Substitutions in a nanobody against an N-acetylmuramoyl-L-alanine amidase

The target was an N-acetylmuramoyl-L-alanine amidase from Negativicutes, or possibly one domain of it. Its site for the nanobody consisted mostly of loops, bordered by parts of helices and a strand.

Target sequence: MNRRDFIRLSAAVSLGFNLLPLFPLAKAAASPRIEGWEPPIYRRFLQFTEYEKRPGTDRIVIHNTGFPTDKDSTAAEIHEFHQKNNGWAGIGYHYLIRKNGMIEQGRRPGMIGAHAYHYNKTSIGICLAGNFNLGQPTKEQLDSLKLLTAWLCEKYHLDPMKKGVIVGHRDLNDTDCPGDNLYSRLPKIRRYCRDFEH

Starting nanobody (VHH) sequence: QLQLQESGPGLVKPSETLSLTCTVSGGSIGDENVYWSWIRQPPGKGLEWIGHIVYGDYTNYNPSLKNRVTISVDTSKNQFSLKLSSVTAADTAVYYCARFRFTSVRPVSRGQGTLVTVSS

Modelled complex:
């Protein structure tokens, strides 16, 4: 609608018609979205010993690294750890969020992860570096988590408020992961994703 | 105060390479808390993300642009640039450079934009 049409419609309403104004009183659309935008995801080559494609996505599972100290970790370090210590194909998570909020890709998102026993085939694993029984997630980590999770919910057409869609690892398996200080933040993460504009 | 200004040719022939430069003033392109993006708005359409570059030369590009995009930085000039190869009329748009925080879907600052027309 151009400026002239807007003015004419407003004038017609103000001349005493008992009609609700349709165009001039409707709020303008929300701030413009940028079509095709992705979070800044750092994608480094990590060599996996095997790959299996996921048949679909119905869940996002939130993890911490959970080492004995509340330290940062890189996707490459976790990749080596999971290969050498666990005998896995490589890093089991699809995404890692560093202490400074940097999002690193782990396992390719279309491939089956190794992060939640019995739930890997149809889930995305997001891990935050740290031990969140010992420390707090950083503001940067929480900001990146909410944006990444919202973007994934859009990408996979997930309802962030549906039970079982955005969960902590402890909701699925017998574990303290993702730590109390991160787990307690998940309701706010879900609400952010609900209010995220398409 | 930080400002972003696009510069480059306003007319590009089909099949050639669109080339734009963004000059950053009042701040450093090396700021580790932000990343630098190109976005565009074709006539009558919404904003479309082209790609971004972060400190340390990591780039991500919109897959819909099919490897036609190169974004680079010249720290000595406090500039970053866009090259879009093999252009067609569909690449006619207002092109913006923009500064983003890592945690936002919206720019914290954006240039005024420059119209690039792809035409014979």
């Amino acid at each position: 609608m151009n400026r002239r049409d807007f003015i004419r419609l407003s004038a017609a309403v103000s001349l005493g018609f008992n009609l609700l104004p349709l165009f001039p009183l409707a709020k303008a659309a929300a701030s413009p979205r940028i079509e095709g935008w992705e979070p800044p995801i750092y994608r480094r080559f990590l060599q996996f010993t095997e790959y299996e494609k996921r048949p679909g996505t119905d869940r996002i599972v939130i993890h911490n690294t959970g080492f004995p100290t509340d330290k940062d970790s890189t996707a490459a370090e976790i990749h080596e750890f999971h290969q050498k210590n666990n005998g896995w194909a490589g890093i089991g998570y699809h995404y890692l969020i560093r202490k400074n909020g940097m999002i690193e890709q782990g396992r390719r998102p279309g491939m089956i992860g190794a992060h939640a026993y019995h739930y890997n085939k149809t889930s995305i694993g997001i891990c935050l570096a740290g031990n969140f029984n010992l420390g707090q997630p950083t503001k940067e980590q929480l900001d990146s988590l909410k944006l990444l999770t919202a973007w994934l919910c859009e990408k996979y057409h997930l309802d962030p408020m549906k039970k079982g869609v955005i969960v902590g690892h402890r909701d699925l398996n017998d574990t303290d992961c993702p730590g109390d200080n991160l787990y307690s933040r998940l309701p706010k993460i879900r609400r952010y994703c609900r209010d995220f504009e398409h | 105060q930080l400002q972003l200004q696009e510069s480059g040719p306003g007319l590009v022939k089909p099949s050639e390479t669109l080339s734009l430069t963004c000059t950053v003033s009042g701040g450093s392109i090396g700021d580790e808390n932000v990343y630098w993006s190109w976005i565009r708005q074709p006539p009558g359409k919404g904003l479309e993300w082209i790609g971004h570059i972060v400190y340390g030369d990591y780039t991500n590009y919109n897959p819909s642009l099919k490897n036609r995009v190169t974004i680079s930085v010249d720290t000595s000039k406090n500039q970053f640039s866009l090259k879009l190869s093999s252009v067609t009329a569909a690449d006619t748009a207002v092109y913006y450079c923009a500064r983003f925080r890592f945690t936002s879907v919206r720019p914290v600052s954006r240039g005024q934009g420059t119209l690039v027309t792809v035409s014979s």

Numbering ran sequentially along each chain and followed no antibody scheme. At the start, the binder's framework residues L47 and W49 made backbone hydrogen bonds with target E35. Binder Y35, H52 and F102 gathered around target P40, while CDR3 also reached target D143, F196 and E197. All structures and binding effects here were computed rather than measured, and the predictions may be mistaken. Each mutant was made from, and compared with, the working design, meaning the best one so far.

Mutant 1. H52E underperformed the starting design by a wide margin in silico. The CDR2 histidine had rested against target P40, and with glutamate no reliable model of the complex emerged. A negative charge may have been unwelcome beside the nonpolar proline and the target's acidic E38.

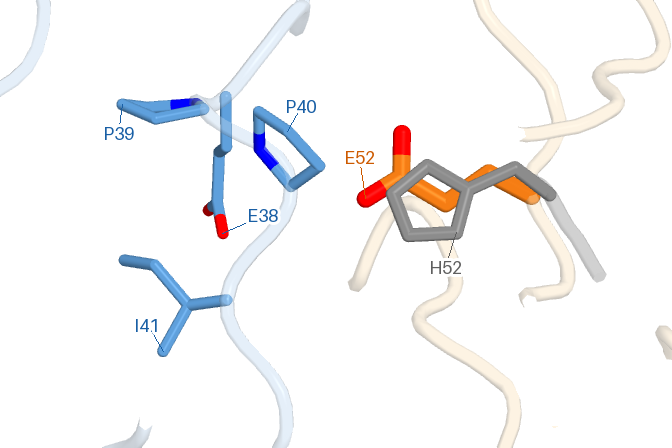
H52E near target E38, P39, P40 and I41, with the old side chain in gray, the new one in orange and target residues in blue. Here and below, any dashes link polar atoms that lie close in one sampled model; a bond that most other predictions lack is treated as absent in the text.

Mutant 2. F102L+V105R was favored by the calculation and became the working design. In CDR3, residue 102 traded target P40 for M102. Arginine at 105 kept the valine's contacts with target W37 and F196, added L147, and hydrogen-bonded to the E197 backbone. Its long aliphatic stem and polar tip plausibly suited a hydrophobic patch with backbone exposed nearby, although this pair could not show which substitution helped.

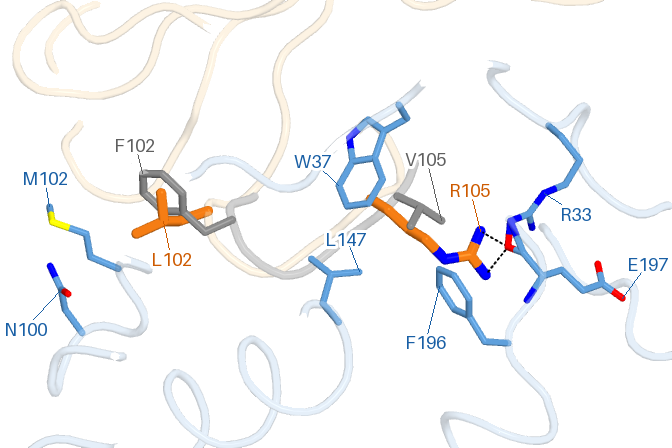
F102L+V105R with target W37, M102, L147, F196 and E197, the old binder laid onto the new pose.

Mutant 3. T103G outperformed the working design in silico and was carried forward. The CDR3 threonine had lain against target E140 and D143, whereas glycine only grazed D143, S144 and L147. In CDR2, binder Y55 and Y58 gained hydrogen bonds to the target backbone at P40 and R43, respectively. Removing a side chain beside the target helix may have let the binder settle better elsewhere.

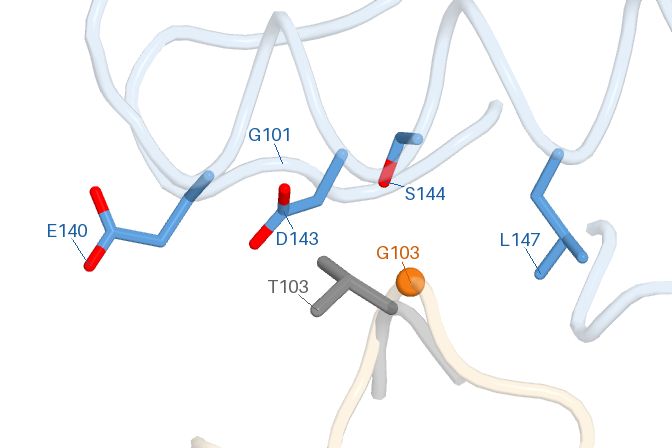
T103G beside target E140, D143, S144 and L147.

Mutant 4. Y55T+G103L was disfavored by the calculation. Binder Y55 had hydrogen-bonded to the backbone of target P40 and I103 and leaned on Y42 and M102, but threonine merely brushed Y42. Leucine at binder 103 found only glancing contacts around the target helix. The lost tyrosine contacts, the added bulk or both could have been responsible.

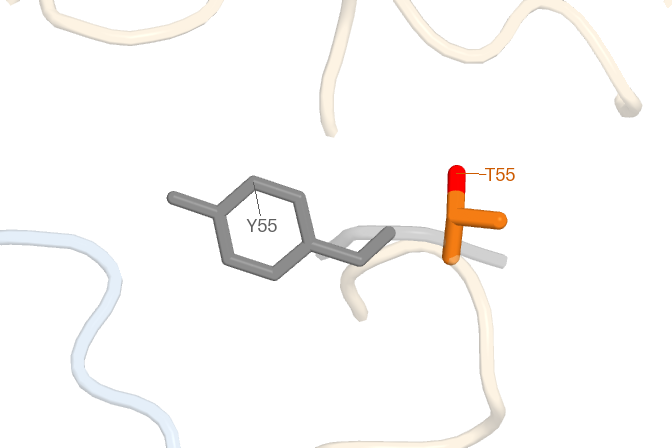
Y55T, with the old binder laid onto the new pose and no target residue close enough to draw.

Mutant 5. N60D+L102F underperformed badly in silico. Binder N60, in CDR2, had hydrogen-bonded to target R43 and the I41 backbone, while aspartate only skimmed P40. Phenylalanine at binder 102 lay against target N100, G101 and M102 instead of P40, and the binder shifted. Aspartate lacks asparagine's hydrogen-bond donor, which may have mattered, but the paired change left the cause open.

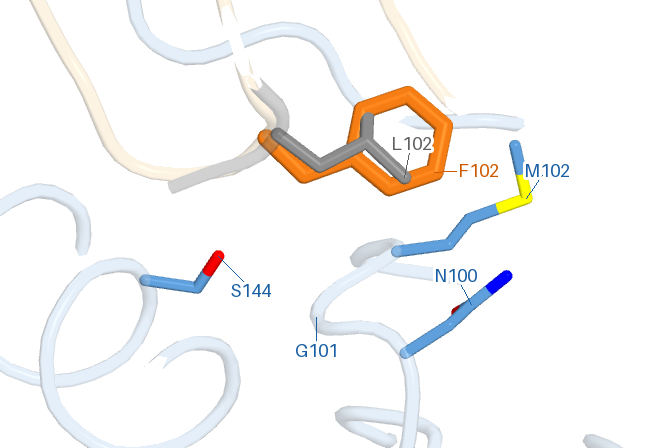
L102F with target N100, G101, M102 and S144, the old binder superposed on the new pose.

Mutant 6. Y35W was disfavored relative to the working design. The larger ring in CDR1 still met target P40, but binder L102 lost its contact with that proline and binder R105 lost target L147. Tryptophan may have taken up room that the neighboring CDR3 needed.

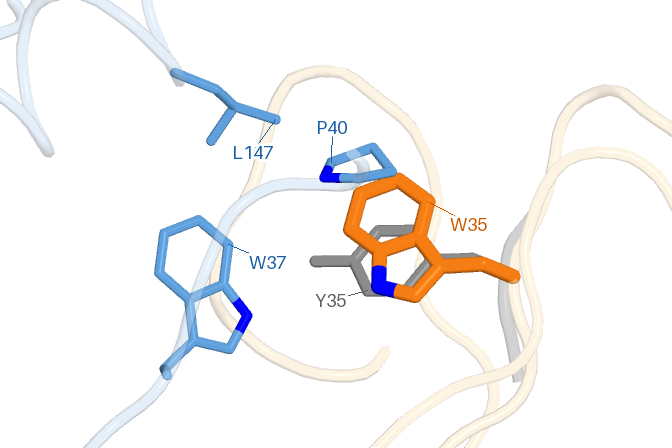
Y35W with target W37, P40 and L147, the old binder laid onto the new pose.

Mutant 7. Y35R was strongly disfavored by the calculation. Arginine also stayed against target P40, yet the pose changed, binder N60 lost its hydrogen bond to target R43, and binder R105 left target L147. A flexible, charged side chain was probably a poor replacement for a flat ring beside proline.

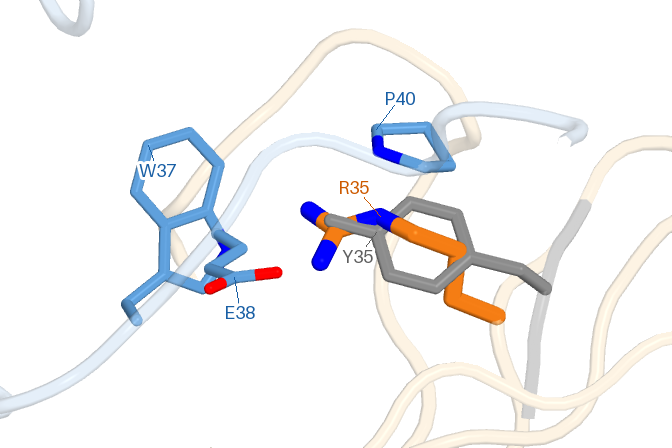
Y35R near target W37, E38 and P40.

Mutant 8. With H52Y, the binder underperformed by a large margin in silico. Tyrosine preserved the contact with target P40 and added a hydrogen bond to the P39 backbone. However, binder N60 lost its bonds to target I41 and R43, and binder L102 came off target P40. The bigger ring seemed to gain a local bond at its neighbors' expense.

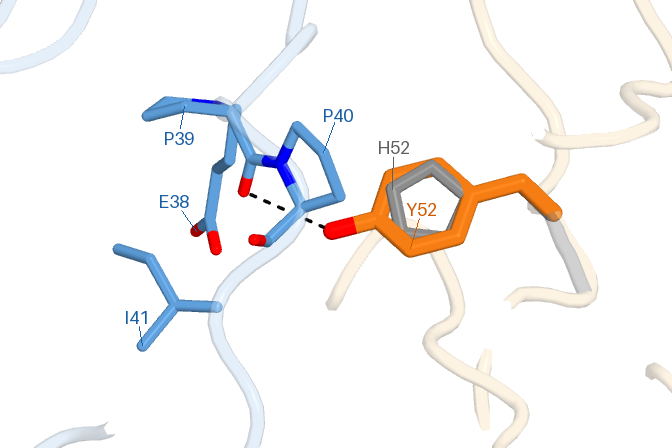
H52Y with target E38, P39, P40 and I41, the old binder superposed on the new pose.

Mutant 9. R105L underperformed the working design in silico. Leucine touched the same target residues, W37, L147 and F196, but the binder moved, its Y58 losing a hydrogen bond to the target R43 backbone and its L102 losing target P40. This single substitution suggested that arginine offered more than hydrophobic contact, perhaps through its reach or its charge near target E197.

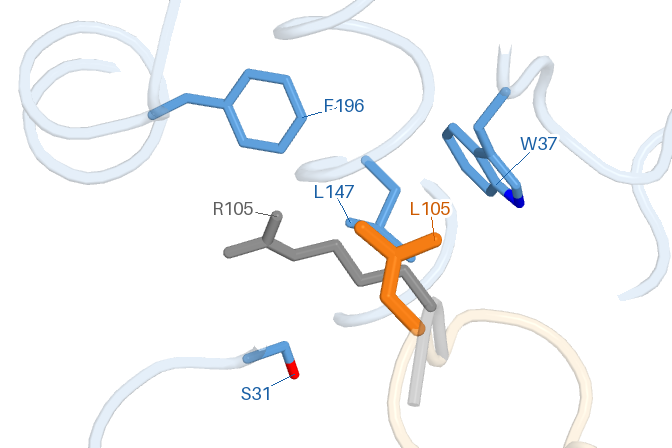
R105L with target S31, W37, L147 and F196, the old binder laid onto the new pose.

Mutant 10. H52V was heavily disfavored by the calculation. Valine still reached target P40, but in a shifted pose where binder V54 lost that proline and binder Y55 lost its hold on target P40 and Y42. New contacts with target N100 and G36 evidently did not compensate. With acidic, larger aromatic and small branched replacements all faring poorly, histidine's particular size and polarity appeared to matter.

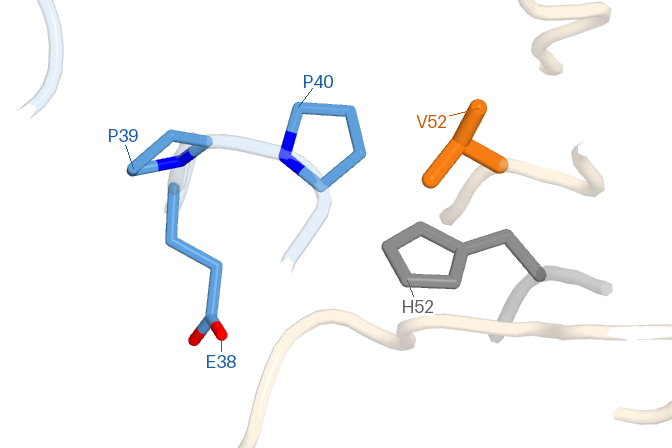
H52V near target E38, P39 and P40.

Mutant 11. Y35I underperformed in silico. Isoleucine maintained contact with target P40, and binder P63 gained one with target E38, so the contacts did not explain the result. Together with the tryptophan and arginine mutants, it suggested that an uncharged ring of tyrosine's size fitted best here.

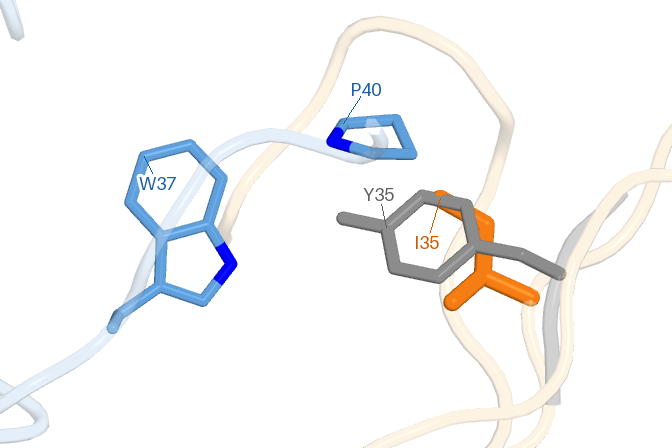
Y35I beside target W37 and P40.

Mutant 12. S104W was disfavored by the calculation. The CDR3 serine had only marginal contact with target W37 and L147, and tryptophan added no more than a light touch on D143. Binder L102 meanwhile lost target P40. The large ring apparently found no pocket to fill.

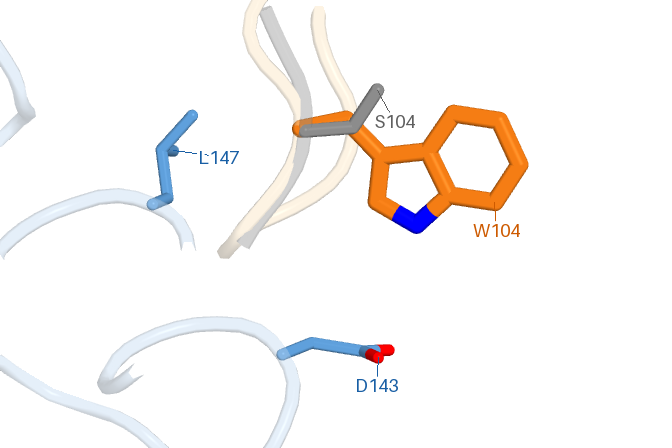
S104W near target D143 and L147.

Mutant 13. R106V outperformed the working design in silico and replaced it, joining F102L, T103G and V105R. The CDR3 arginine had lain against target S31 and hydrogen-bonded to it, whereas valine scarcely reached it and the pose shifted. These contacts did not account for the gain. A compact, uncharged side chain may have let the loop sit more comfortably.

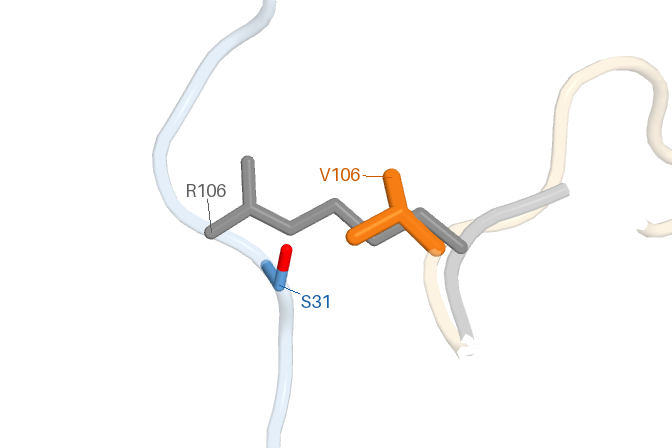
R106V beside target S31.

Mutant 14. Y58W came out about level with the working design in silico and was not kept. Although the binder moved and its L47 lost target P32, tryptophan covered target Y42 and R43 as tyrosine had. This CDR2 position seemed to accept either aromatic side chain.

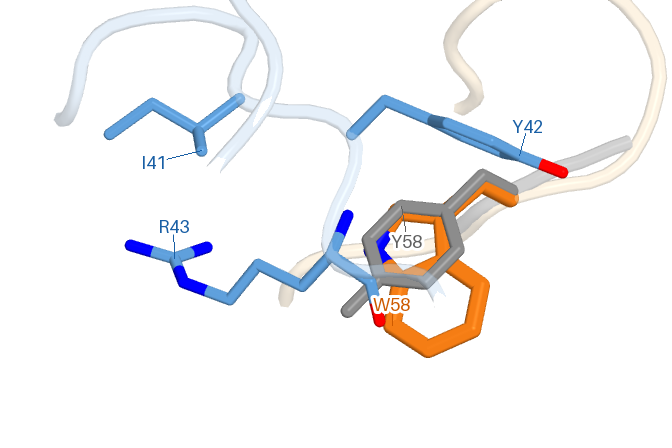
Y58W with target I41, Y42 and R43, the old binder laid onto the new pose.

Mutant 15. L102S underperformed severely in silico. Leucine had made only light contacts with target P40, N100, S144 and L147, and serine made similarly faint ones with D143 and S144. The pose changed, and binder Y55 lost its hydrogen bond to the target I103 backbone. Leucine may have filled nonpolar space in a way that a small polar residue could not.

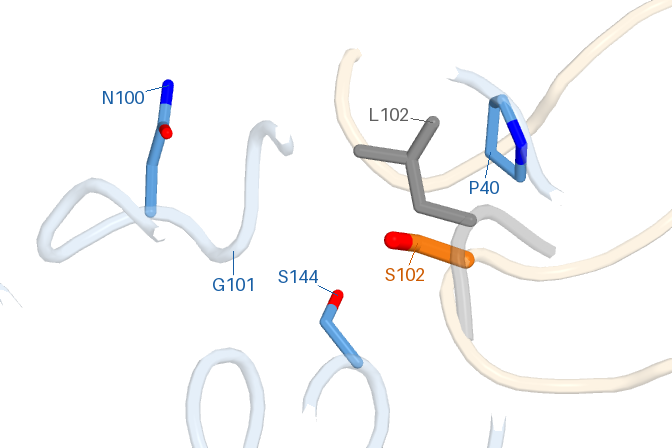
L102S near target P40, N100, G101 and S144.

Mutant 16. L102A was disfavored by the calculation, though less than serine had been. Alanine made no consistent contact with the target, and the binder again shifted. The comparison suggested that losing leucine's bulk carried a cost and that introducing a hydroxyl added to it.

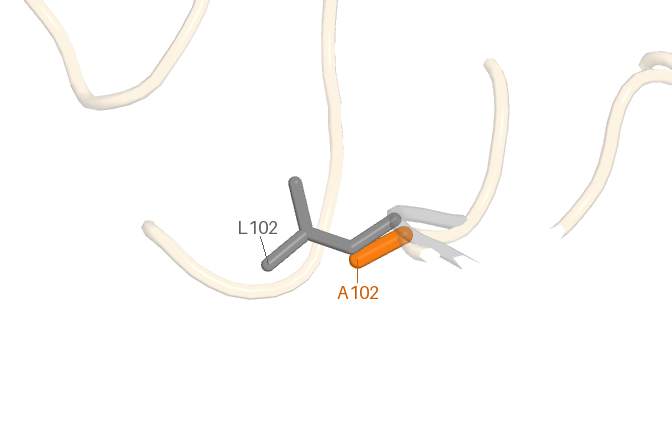
L102A, with the old binder superposed on the new pose and no target residue near enough to draw.

Mutant 17. G103S underperformed the working design in silico. Serine pressed against target E140, D143 and S144, where glycine had hardly engaged. Binder L102 gained target M102, but binder Y55 lost its bond to the target I103 backbone. As with threonine, and possibly leucine, a side chain here seemed to crowd the target helix or restrict a loop shape open to glycine.

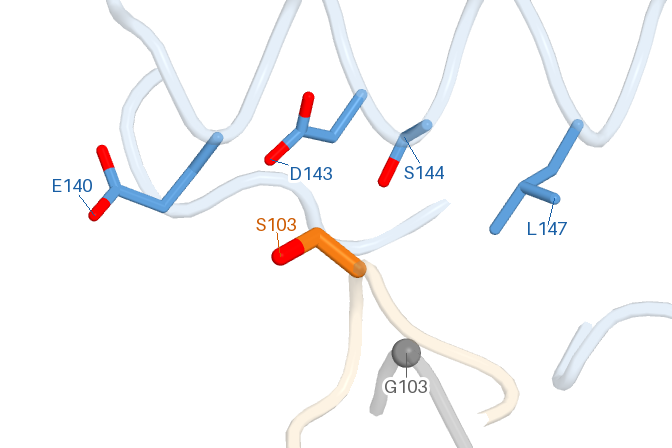
G103S beside target E140, D143, S144 and L147.

Mutant 18. Y55P was favored by the calculation and was kept. Proline retained target M102 but gave up the tyrosine's contact with Y42 and its hydrogen bonds to the target backbone. Elsewhere, binder V54, F100 and L102 gained contacts with target I41, F23 and G101, respectively. Proline's rigid ring may have held CDR2 in a useful shape, something the threonine tried alongside G103L would not have offered.

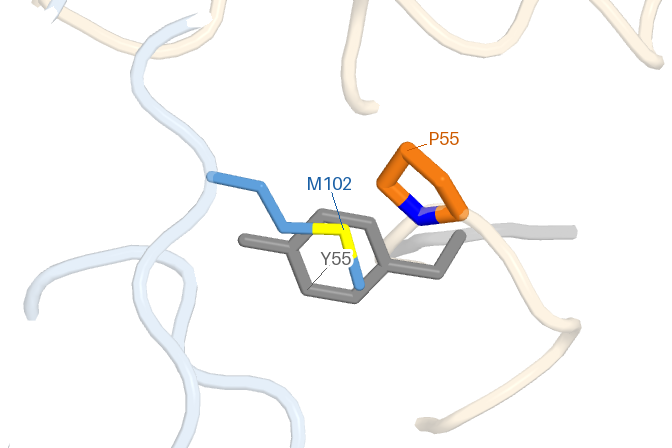
Y55P with target M102, the old binder laid onto the new pose.

The best design overall carried Y55P+F102L+T103G+V105R+R106V. It far outperformed the starting nanobody in silico, and its interface was predicted with confidence.

Final sequence: QLQLQESGPGLVKPSETLSLTCTVSGGSIGDENVYWSWIRQPPGKGLEWIGHIVPGDYTNYNPSLKNRVTISVDTSKNQFSLKLSSVTAADTAVYYCARFRLGSRVPVSRGQGTLVTVSS

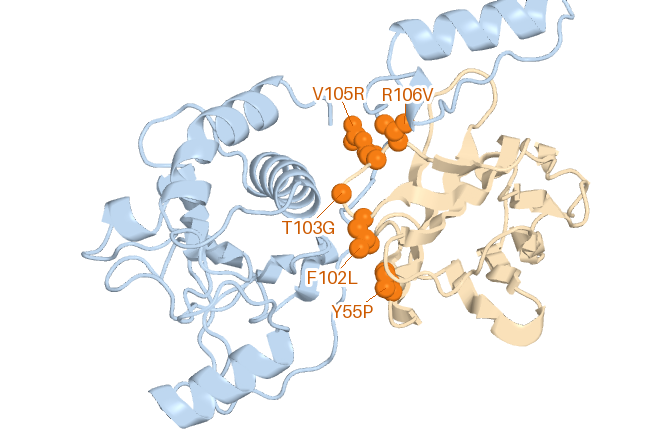
The whole final complex, with the target in pale blue, the binder in pale orange and the side chains that differ from the start as orange spheres.

The predictions favored a binder that followed the target's long loop with both its framework and its CDRs. In the final model, binder L47 and W49 paired with the backbone of target E35, and binder P107 with that of target A26. Target F23 lay among binder I39, L47, Y96, A98, F100, P107 and R110. These positions were never varied, so their importance was inferred from contacts alone.

Around target P40 to R43, the calculation preferred the binder's tyrosine at 35 and especially its histidine at 52. It accepted tyrosine or tryptophan at 58 and favored proline at 55, next to target M102. Binder N60 supplied hydrogen bonds whose loss accompanied several large setbacks, although it was never substituted alone. In CDR3, the predictions favored leucine's nonpolar bulk at 102, glycine at 103 beside the target helix, and serine over tryptophan at 104. They also favored arginine at 105, against target W37 and F196 and bonded to the nearby backbone, and a compact valine at 106, which ended up against target L25, A26 and S31.

The calculation argued against charged or larger replacements at binder 35 and 52, small branched ones at those same positions, shrinking 102, and adding bulk at 103 or 104. An extra local contact did not reliably improve predicted binding, particularly when the surrounding residues lost their hold on the target loop.